# Editing a minibinder against a bacterial N-acetyltransferase domain

The target, a bacterial N-acetyltransferase domain-containing protein: MKSSKLKSLSRISTRSVYSGVAEVSIYIKQTERNKGIGKLLMSELIDLSEKNGFWTLQAGIFPENISSLKLHIKFGFREVGRREKLGKMNDQWRDDLLLERRSKLFN

The starting design, a 79-residue minibinder: MKRKVRIVNLNNEESRRKGAEYLKKRGVEITPEELKKMGEDPESREEVLNRLIEDGQIVGLMYDKDPAAKRAYLQLPED

Backbone model:
Amino acid sequence: MKSSKLKSLSRISTRSVYSGVAEVSIYIKQTERNKGIGKLLMSELIDLSEKNGFWTLQAGIFPENISSLKLHIKFGFREVGRREKLGKMNDQWRDDLLLERRSKLFN
Amino acid sequence: MKRKVRIVNLNNEESRRKGAEYLKKRGVEITPEELKKMGEDPESREEVLNRLIEDGQIVGLMYDKDPAAKRAYLQLPED
């Protein structure tokens, strides 16, 4: 009985404490870049996320993808960290930039 | 000219059927069942996403970070 309260609180608190966290990805073919479609997708994605109760969006971006990085920062993502050699692609290790956006609508 | 974004709720059968129909009109053969797996299974998600990207489609994807959670959405820009 000594830890039953802590175990009960843990069980109650383990239901989806991160239920408002989503991962997002936006892909734009090269011929459509710089035509505003990235801003449209991002704006609509953020609106959709807030309407569906997501208070945090996360994205993993290759550091070399400057246009995607700029788009995310423009819409309020912040760089949380750089995960060294997290991925492997074509026998080459790739770093991953973790970006995160916290909605101001959820307090 | 203002473009719109179609939202496909990958956990909703009607939405998946309408999404697959839209993709078919654009020459992309992805079935409602494949869209369902895209929402449920990380490996299928990556495979279907790669097929969309290789076909030159412009997409957005949002899904619960917790893989046991059920919410997943695919954005498809419209003309």

The site combines a target strand, running from Val21 to Tyr27, with a helix bearing Ile37, Leu40, Leu41, Glu44, Leu45 and Leu48, and a nearby loop carrying Phe54. The binder's second strand pairs with the target strand through backbone hydrogen bonds, while its first and third strands lie against the helix.

All structures and outcomes here are computed predictions, with no affinity measurements behind them. Each step edits the binder and is compared with the incumbent, the best design so far.

## Step 1: aspartate in place of Glu29

With aspartate in place of Glu29, the modelled interface is essentially unchanged. Neither acid makes steady contact with the target from this binder loop. The binder's Pro77 picks up packing on target Leu41, to no evident benefit, and the starting design remains the incumbent.

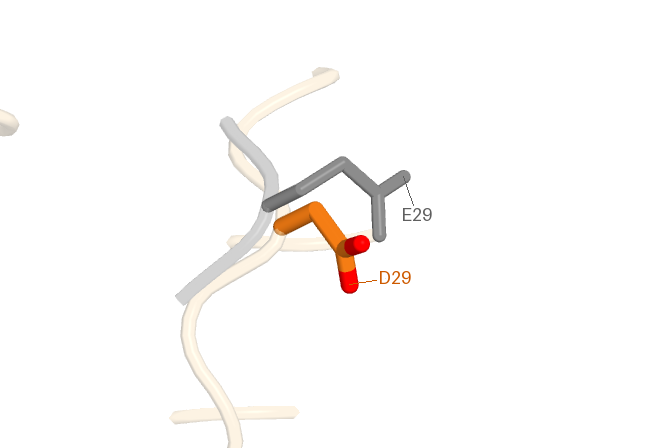
Aspartate in place of binder Glu29, with no target residue close enough to draw; close-ups show old side chains gray, new ones orange and target residues blue. Each close-up shows one of several predicted models, with close polar atoms joined by dashes; the text counts only contacts that most of the models share.

## Step 2: valine in place of Leu61

Valine in place of Leu61 gives a comparable predicted binder. This second-strand position keeps its backbone hydrogen bond to target Ser25 and now packs on that residue too, while the side chain of binder Tyr63 loses hold of target Glu23. Gain and loss may cancel. Leucine stays.

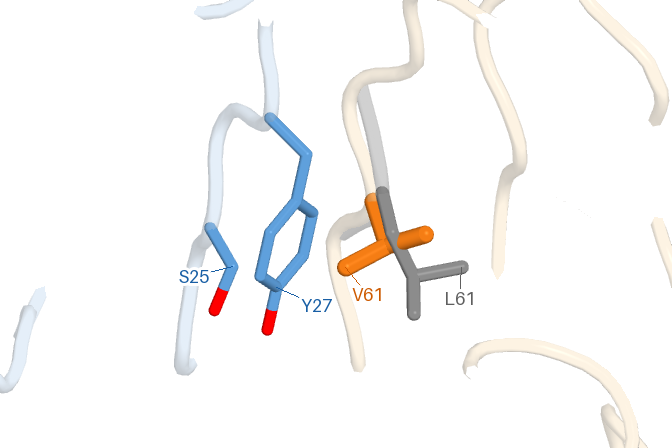
Valine in place of binder Leu61, beside target Ser25 and Tyr27.

## Step 3: proline in place of Ile58, leucine in place of Arg71, lysine in place of Pro77

These three edits together make a poorer predicted binder and are dropped. In its binder loop, Ile58 touches target Ile28, Glu32 and Ile37, whereas proline reaches only Ile37. On the third strand, Leu71 still packs on target Phe54 but cannot reproduce arginine's hydrogen bonds to the backbone of target Ser19 and Asn52. Lys77 brings a charge alongside the target's nonpolar Ile37 and Leu40. Any of these could contribute.

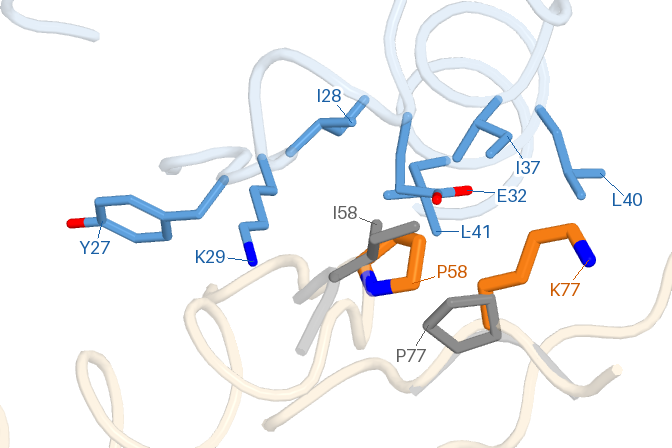
Proline in place of binder Ile58 and lysine in place of Pro77, with target residues including Ile28, Glu32, Ile37 and Leu40.

## Step 4: serine in place of Asp64

The modelled interface deteriorates sharply with serine in place of Asp64. Both residues pack on target Phe54 from the second strand, so the local contact does not explain it. The pose shifts, however: binder Val5 leaves target Leu40 and Leu41, and binder Lys2 approaches the like-charged target Lys51, though binder Arg3 gains a salt bridge to target Glu44. Aspartate, which is retained, may help set the binder's position.

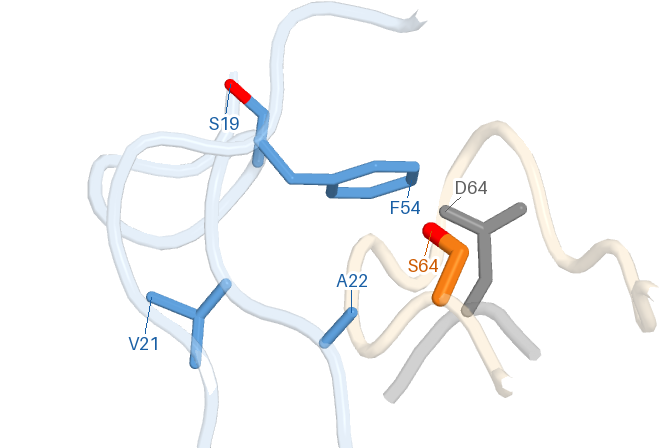
Serine in place of binder Asp64, near target Ser19, Val21, Ala22 and Phe54.

## Step 5: arginine in place of Lys65

Arginine in place of Lys65 leaves predicted binding about level. From this binder loop it preserves the backbone hydrogen bond and packing with target Val21, and the hydrogen bond to target Gln58. Lysine's salt bridge to target Glu23 disappears, which suggests that it is dispensable. The incumbent stands.

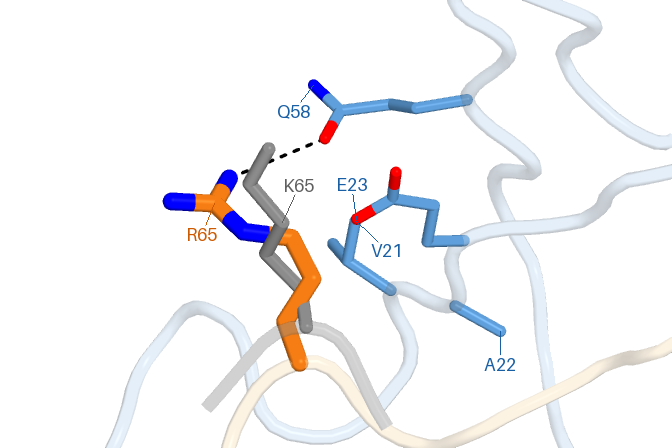
Arginine in place of binder Lys65, among target Val21, Ala22, Glu23 and Gln58.

## Step 6: lysine in place of Val5, glutamate in place of Ile58, methionine in place of Tyr63

This combination is a far poorer predicted binder and is discarded. It has no reliable placement on the target, so only the old contacts offer clues. Val5, on the first strand, sits against target Leu40, Leu41 and Glu44, a largely greasy spot for a lysine. Glu58 could repel target Glu32, and Met63 lacks tyrosine's hydroxyl for bonding to target Glu23. Their separate effects are unknown.

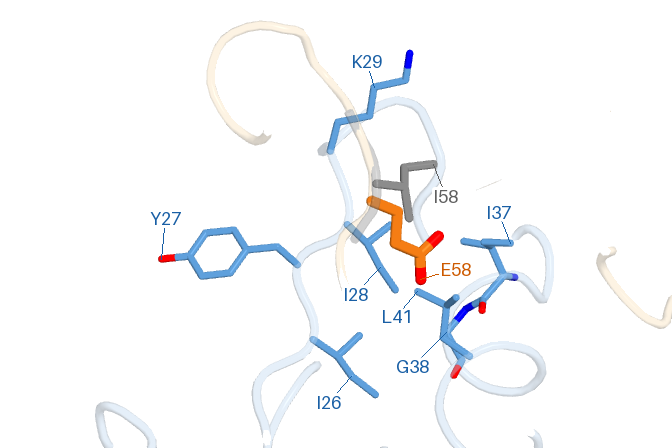
Glutamate in place of binder Ile58, laid onto the incumbent's pose near target Ile28, Lys29 and Ile37.

## Step 7: valine in place of Ile53

Valine in place of Ile53 makes no appreciable difference to the modelled interface. Both pack on target Tyr27 from the binder's third helix, so the smaller branched side chain appears sufficient. The edit is not carried forward.

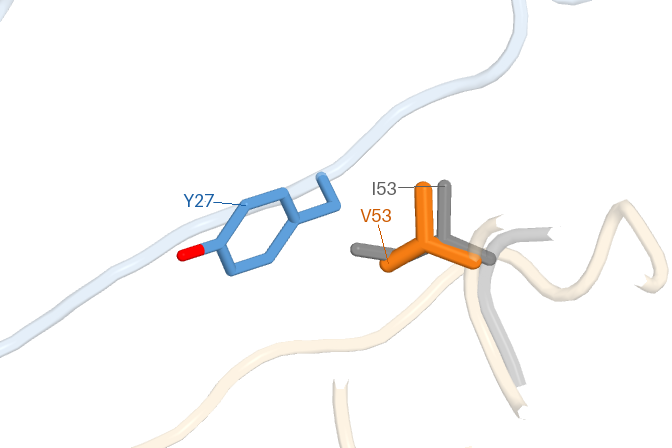
Valine in place of binder Ile53, against target Tyr27.

## Step 8: lysine in place of Met62

With lysine in place of Met62, the modelled interface deteriorates severely, and no convincing pose emerges. Methionine reaches from the second strand into a mostly hydrophobic pocket lined by target Ala22, Val24, Leu45, Leu48, Ser49 and Phe54. Lysine is similarly long and flexible, but burying its charge there would probably be costly. Methionine stays.

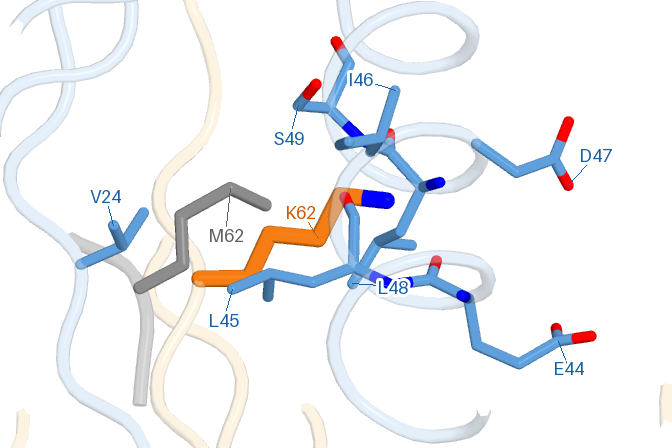
Lysine in place of binder Met62, laid onto the incumbent's pose near target Val24, Leu45, Leu48 and Ser49.

## Step 9: asparagine in place of Ile58

Asparagine in place of Ile58 yields a better predicted binder, the new incumbent. It keeps the packing on target Ile28 and Ile37 and adds hydrogen bonds to target Glu32 and the backbone of target Lys29. A neutral amide seems well matched to this partly polar rim. Binder Pro77 also gains packing on target Leu41, although that brought no benefit in step 1.

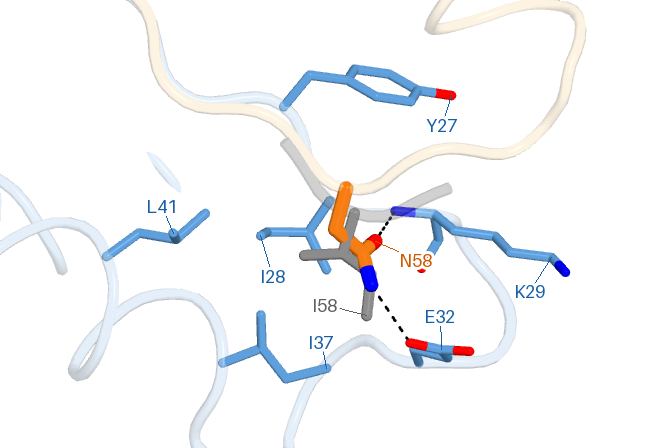
Asparagine in place of binder Ile58, with target residues including Ile28, Lys29, Glu32 and Ile37.

## Step 10: proline in place of Ala69

The modelled interface deteriorates with proline in place of Ala69, so alanine remains. Neither touches the target steadily, leaving the result unexplained by contacts. Proline restricts backbone geometry and might strain this loop between the binder's second and third strands.

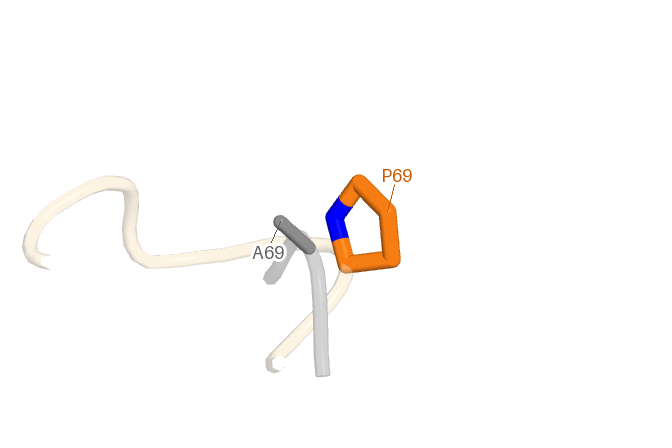
Proline in place of binder Ala69, with no target residue close enough to draw.

## Step 11: lysine in place of Leu61

Lysine in place of Leu61 produces a much poorer predicted binder and is rejected. It keeps the backbone bond to target Ser25 and adds packing on Ser25 and Tyr27, but the pose moves. Binder Val5 loses target Leu41, while binder Asn58 and Tyr63 lose side-chain hydrogen bonds to target Glu32 and Glu23, respectively. Since valine is tolerated here, lysine's charge or length is the likely trouble.

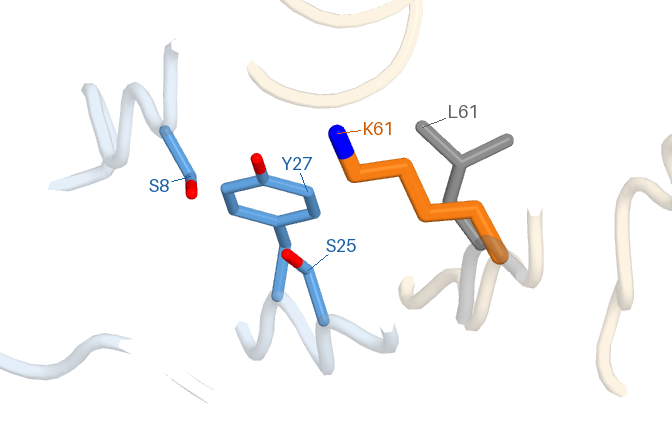
Lysine in place of binder Leu61, near target Ser8, Ser25 and Tyr27.

## Step 12: leucine in place of Gln75

The modelled interface improves with leucine in place of Gln75, and the edit joins the incumbent. Glutamine on the third strand packs on target Leu41 and Leu45 and hydrogen-bonds to the Leu41 backbone. Leucine gives up that bond and packs on target Glu44 and Leu45. On this leucine-rich helix face, nonpolar contact is apparently worth more than the hydrogen bond.

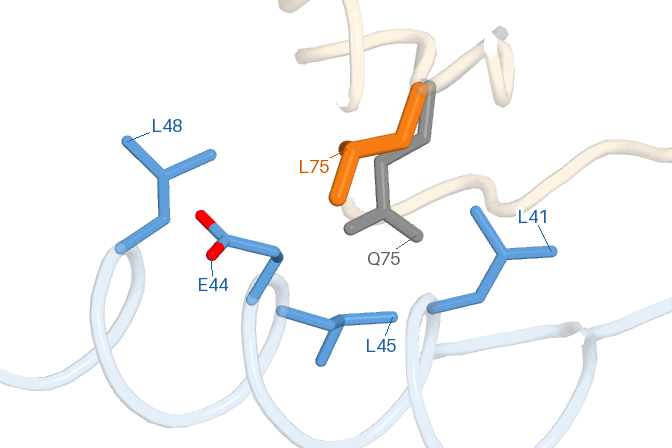
Leucine in place of binder Gln75, facing target Leu41, Glu44, Leu45 and Leu48.

## Step 13: leucine in place of Arg3, tryptophan in place of Asp64, phenylalanine in place of Lys65

Under these edits the modelled interface deteriorates greatly, and the incumbent stands. The pose shifts, with binder position 3 moving from target Ile37 and Leu40 to Leu41. Trp64 spreads beyond target Phe54 onto Ser19, Gly20 and Val21. Phe65 touches only target Ile12, giving up lysine's bonds to target Val21, Glu23 and Gln58. Added bulk may displace this end of the paired strand. Losing Asp64 could also matter, as in step 4, but no edit is isolated.

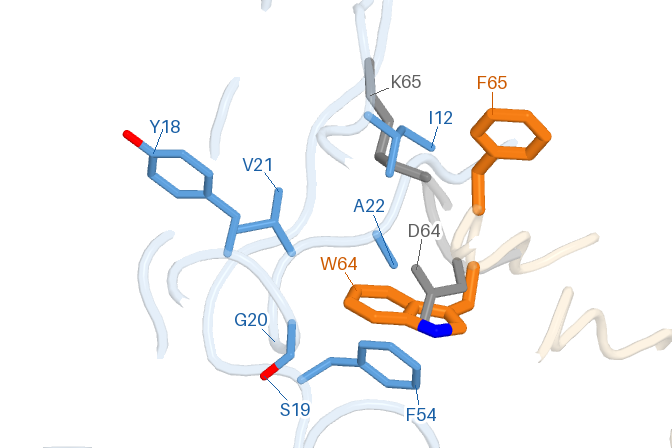
Tryptophan in place of binder Asp64 and phenylalanine in place of Lys65, with target residues including Ile12, Val21 and Phe54.

## Step 14: arginine in place of Lys4

Arginine in place of Lys4 is an equivalent predicted binder. Either side chain only grazes target Leu40 from the first strand, and the charge is conserved, so little changes. Lysine is kept.

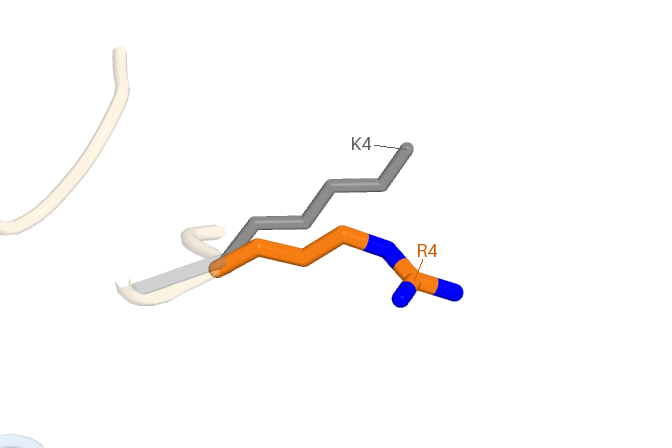
Arginine in place of binder Lys4, with no target residue close enough to draw.

## Step 15: tyrosine in place of Val59, isoleucine in place of Leu61, phenylalanine in place of Pro77

Together these make a better predicted binder, and all are carried forward. Tyr59 and Ile61 keep their backbone bonds to target Tyr27 and Ser25, respectively, and each adds packing on its partner. Phe77 extends proline's contact with target Ile37 and Leu41 to include Leu40. Binder Arg3 leaves target Ile37 and Leu40 and hydrogen-bonds to the backbone of target Lys35. Fuller packing over strand and helix plausibly explains the gain, though no single edit can claim it.

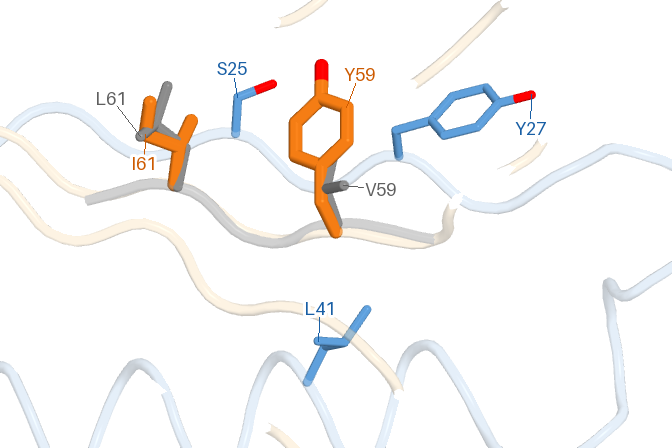
Tyrosine in place of binder Val59 and isoleucine in place of Leu61, near target Ser25, Tyr27 and Leu41.

## Step 16: methionine in place of Ile7, lysine in place of Arg71, histidine in place of Tyr73

The modelled interface deteriorates with this set, which is not adopted. On the first strand, Met7 touches target Glu44 instead of Leu48. Lys71 and His73 still pack on target Phe54 and Leu48, respectively, but their predecessors' hydrogen bonds to target Ser19 and Asn52 vanish. Binder Lys65 also loses target Val21, and binder Phe77 loses target Leu41. The shorter side chains at 71 and 73 may fall short of their polar partners, though the edits cannot be separated.

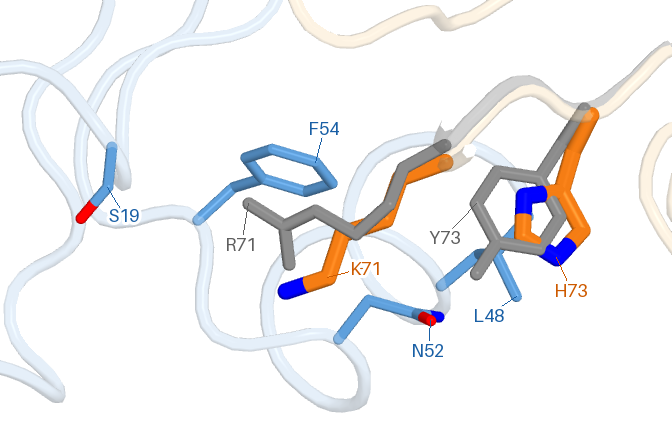
Histidine in place of binder Tyr73 and lysine in place of Arg71, near target Ser19, Leu48, Asn52 and Phe54.

## The resulting design

The best design overall comes from step 15: MKRKVRIVNLNNEESRRKGAEYLKKRGVEITPEELKKMGEDPESREEVLNRLIEDGQNYGIMYDKDPAAKRAYLLLFED

It differs from the start by Asn58, Tyr59, Ile61, Leu75 and Phe77, and is a far better predicted binder, with a confidently modelled interface.

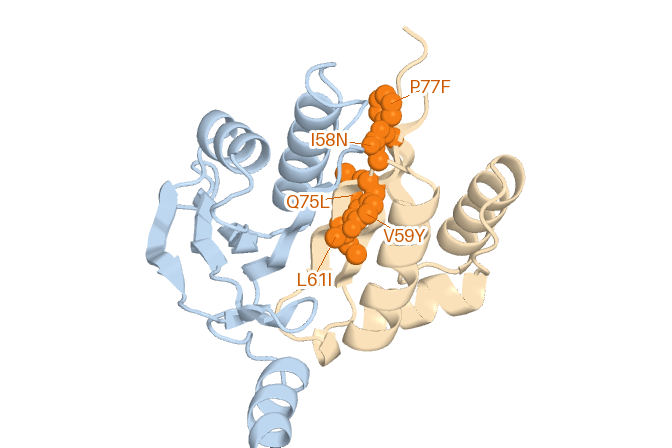
The whole final complex, with the target pale blue, the binder pale orange and side chains that differ from the start as orange spheres.

## What this target wants from a binder

The predictions favor a paired strand backed by hydrophobic packing. Binder positions 59, 61, 63 and 65 make backbone bonds to target Tyr27, Ser25, Glu23 and Val21. Binder Met62 fills the pocket between strand and helix, while nonpolar side chains at 5, 7, 75 and 77 cover the helix face. Leucine at 75 has support on its own; the aromatics at 59 and 77 have support only within a group. Position 61 accepts leucine, valine or isoleucine.

At the edges, the models favor polar groups: binder Asn58 for target Lys29 and Glu32, and probably binder Arg71 and Tyr73 for target Ser19 and Asn52. Binder Asp64 is worth preserving, although its contacts do not reveal why, and 65 takes lysine or arginine.

The predictions argue against lysine at binder positions 61 and 62, serine at 64 and proline at 69. Less certainly, they discourage new charges at 5, 58 or 77 and bulky aromatics at 64 and 65.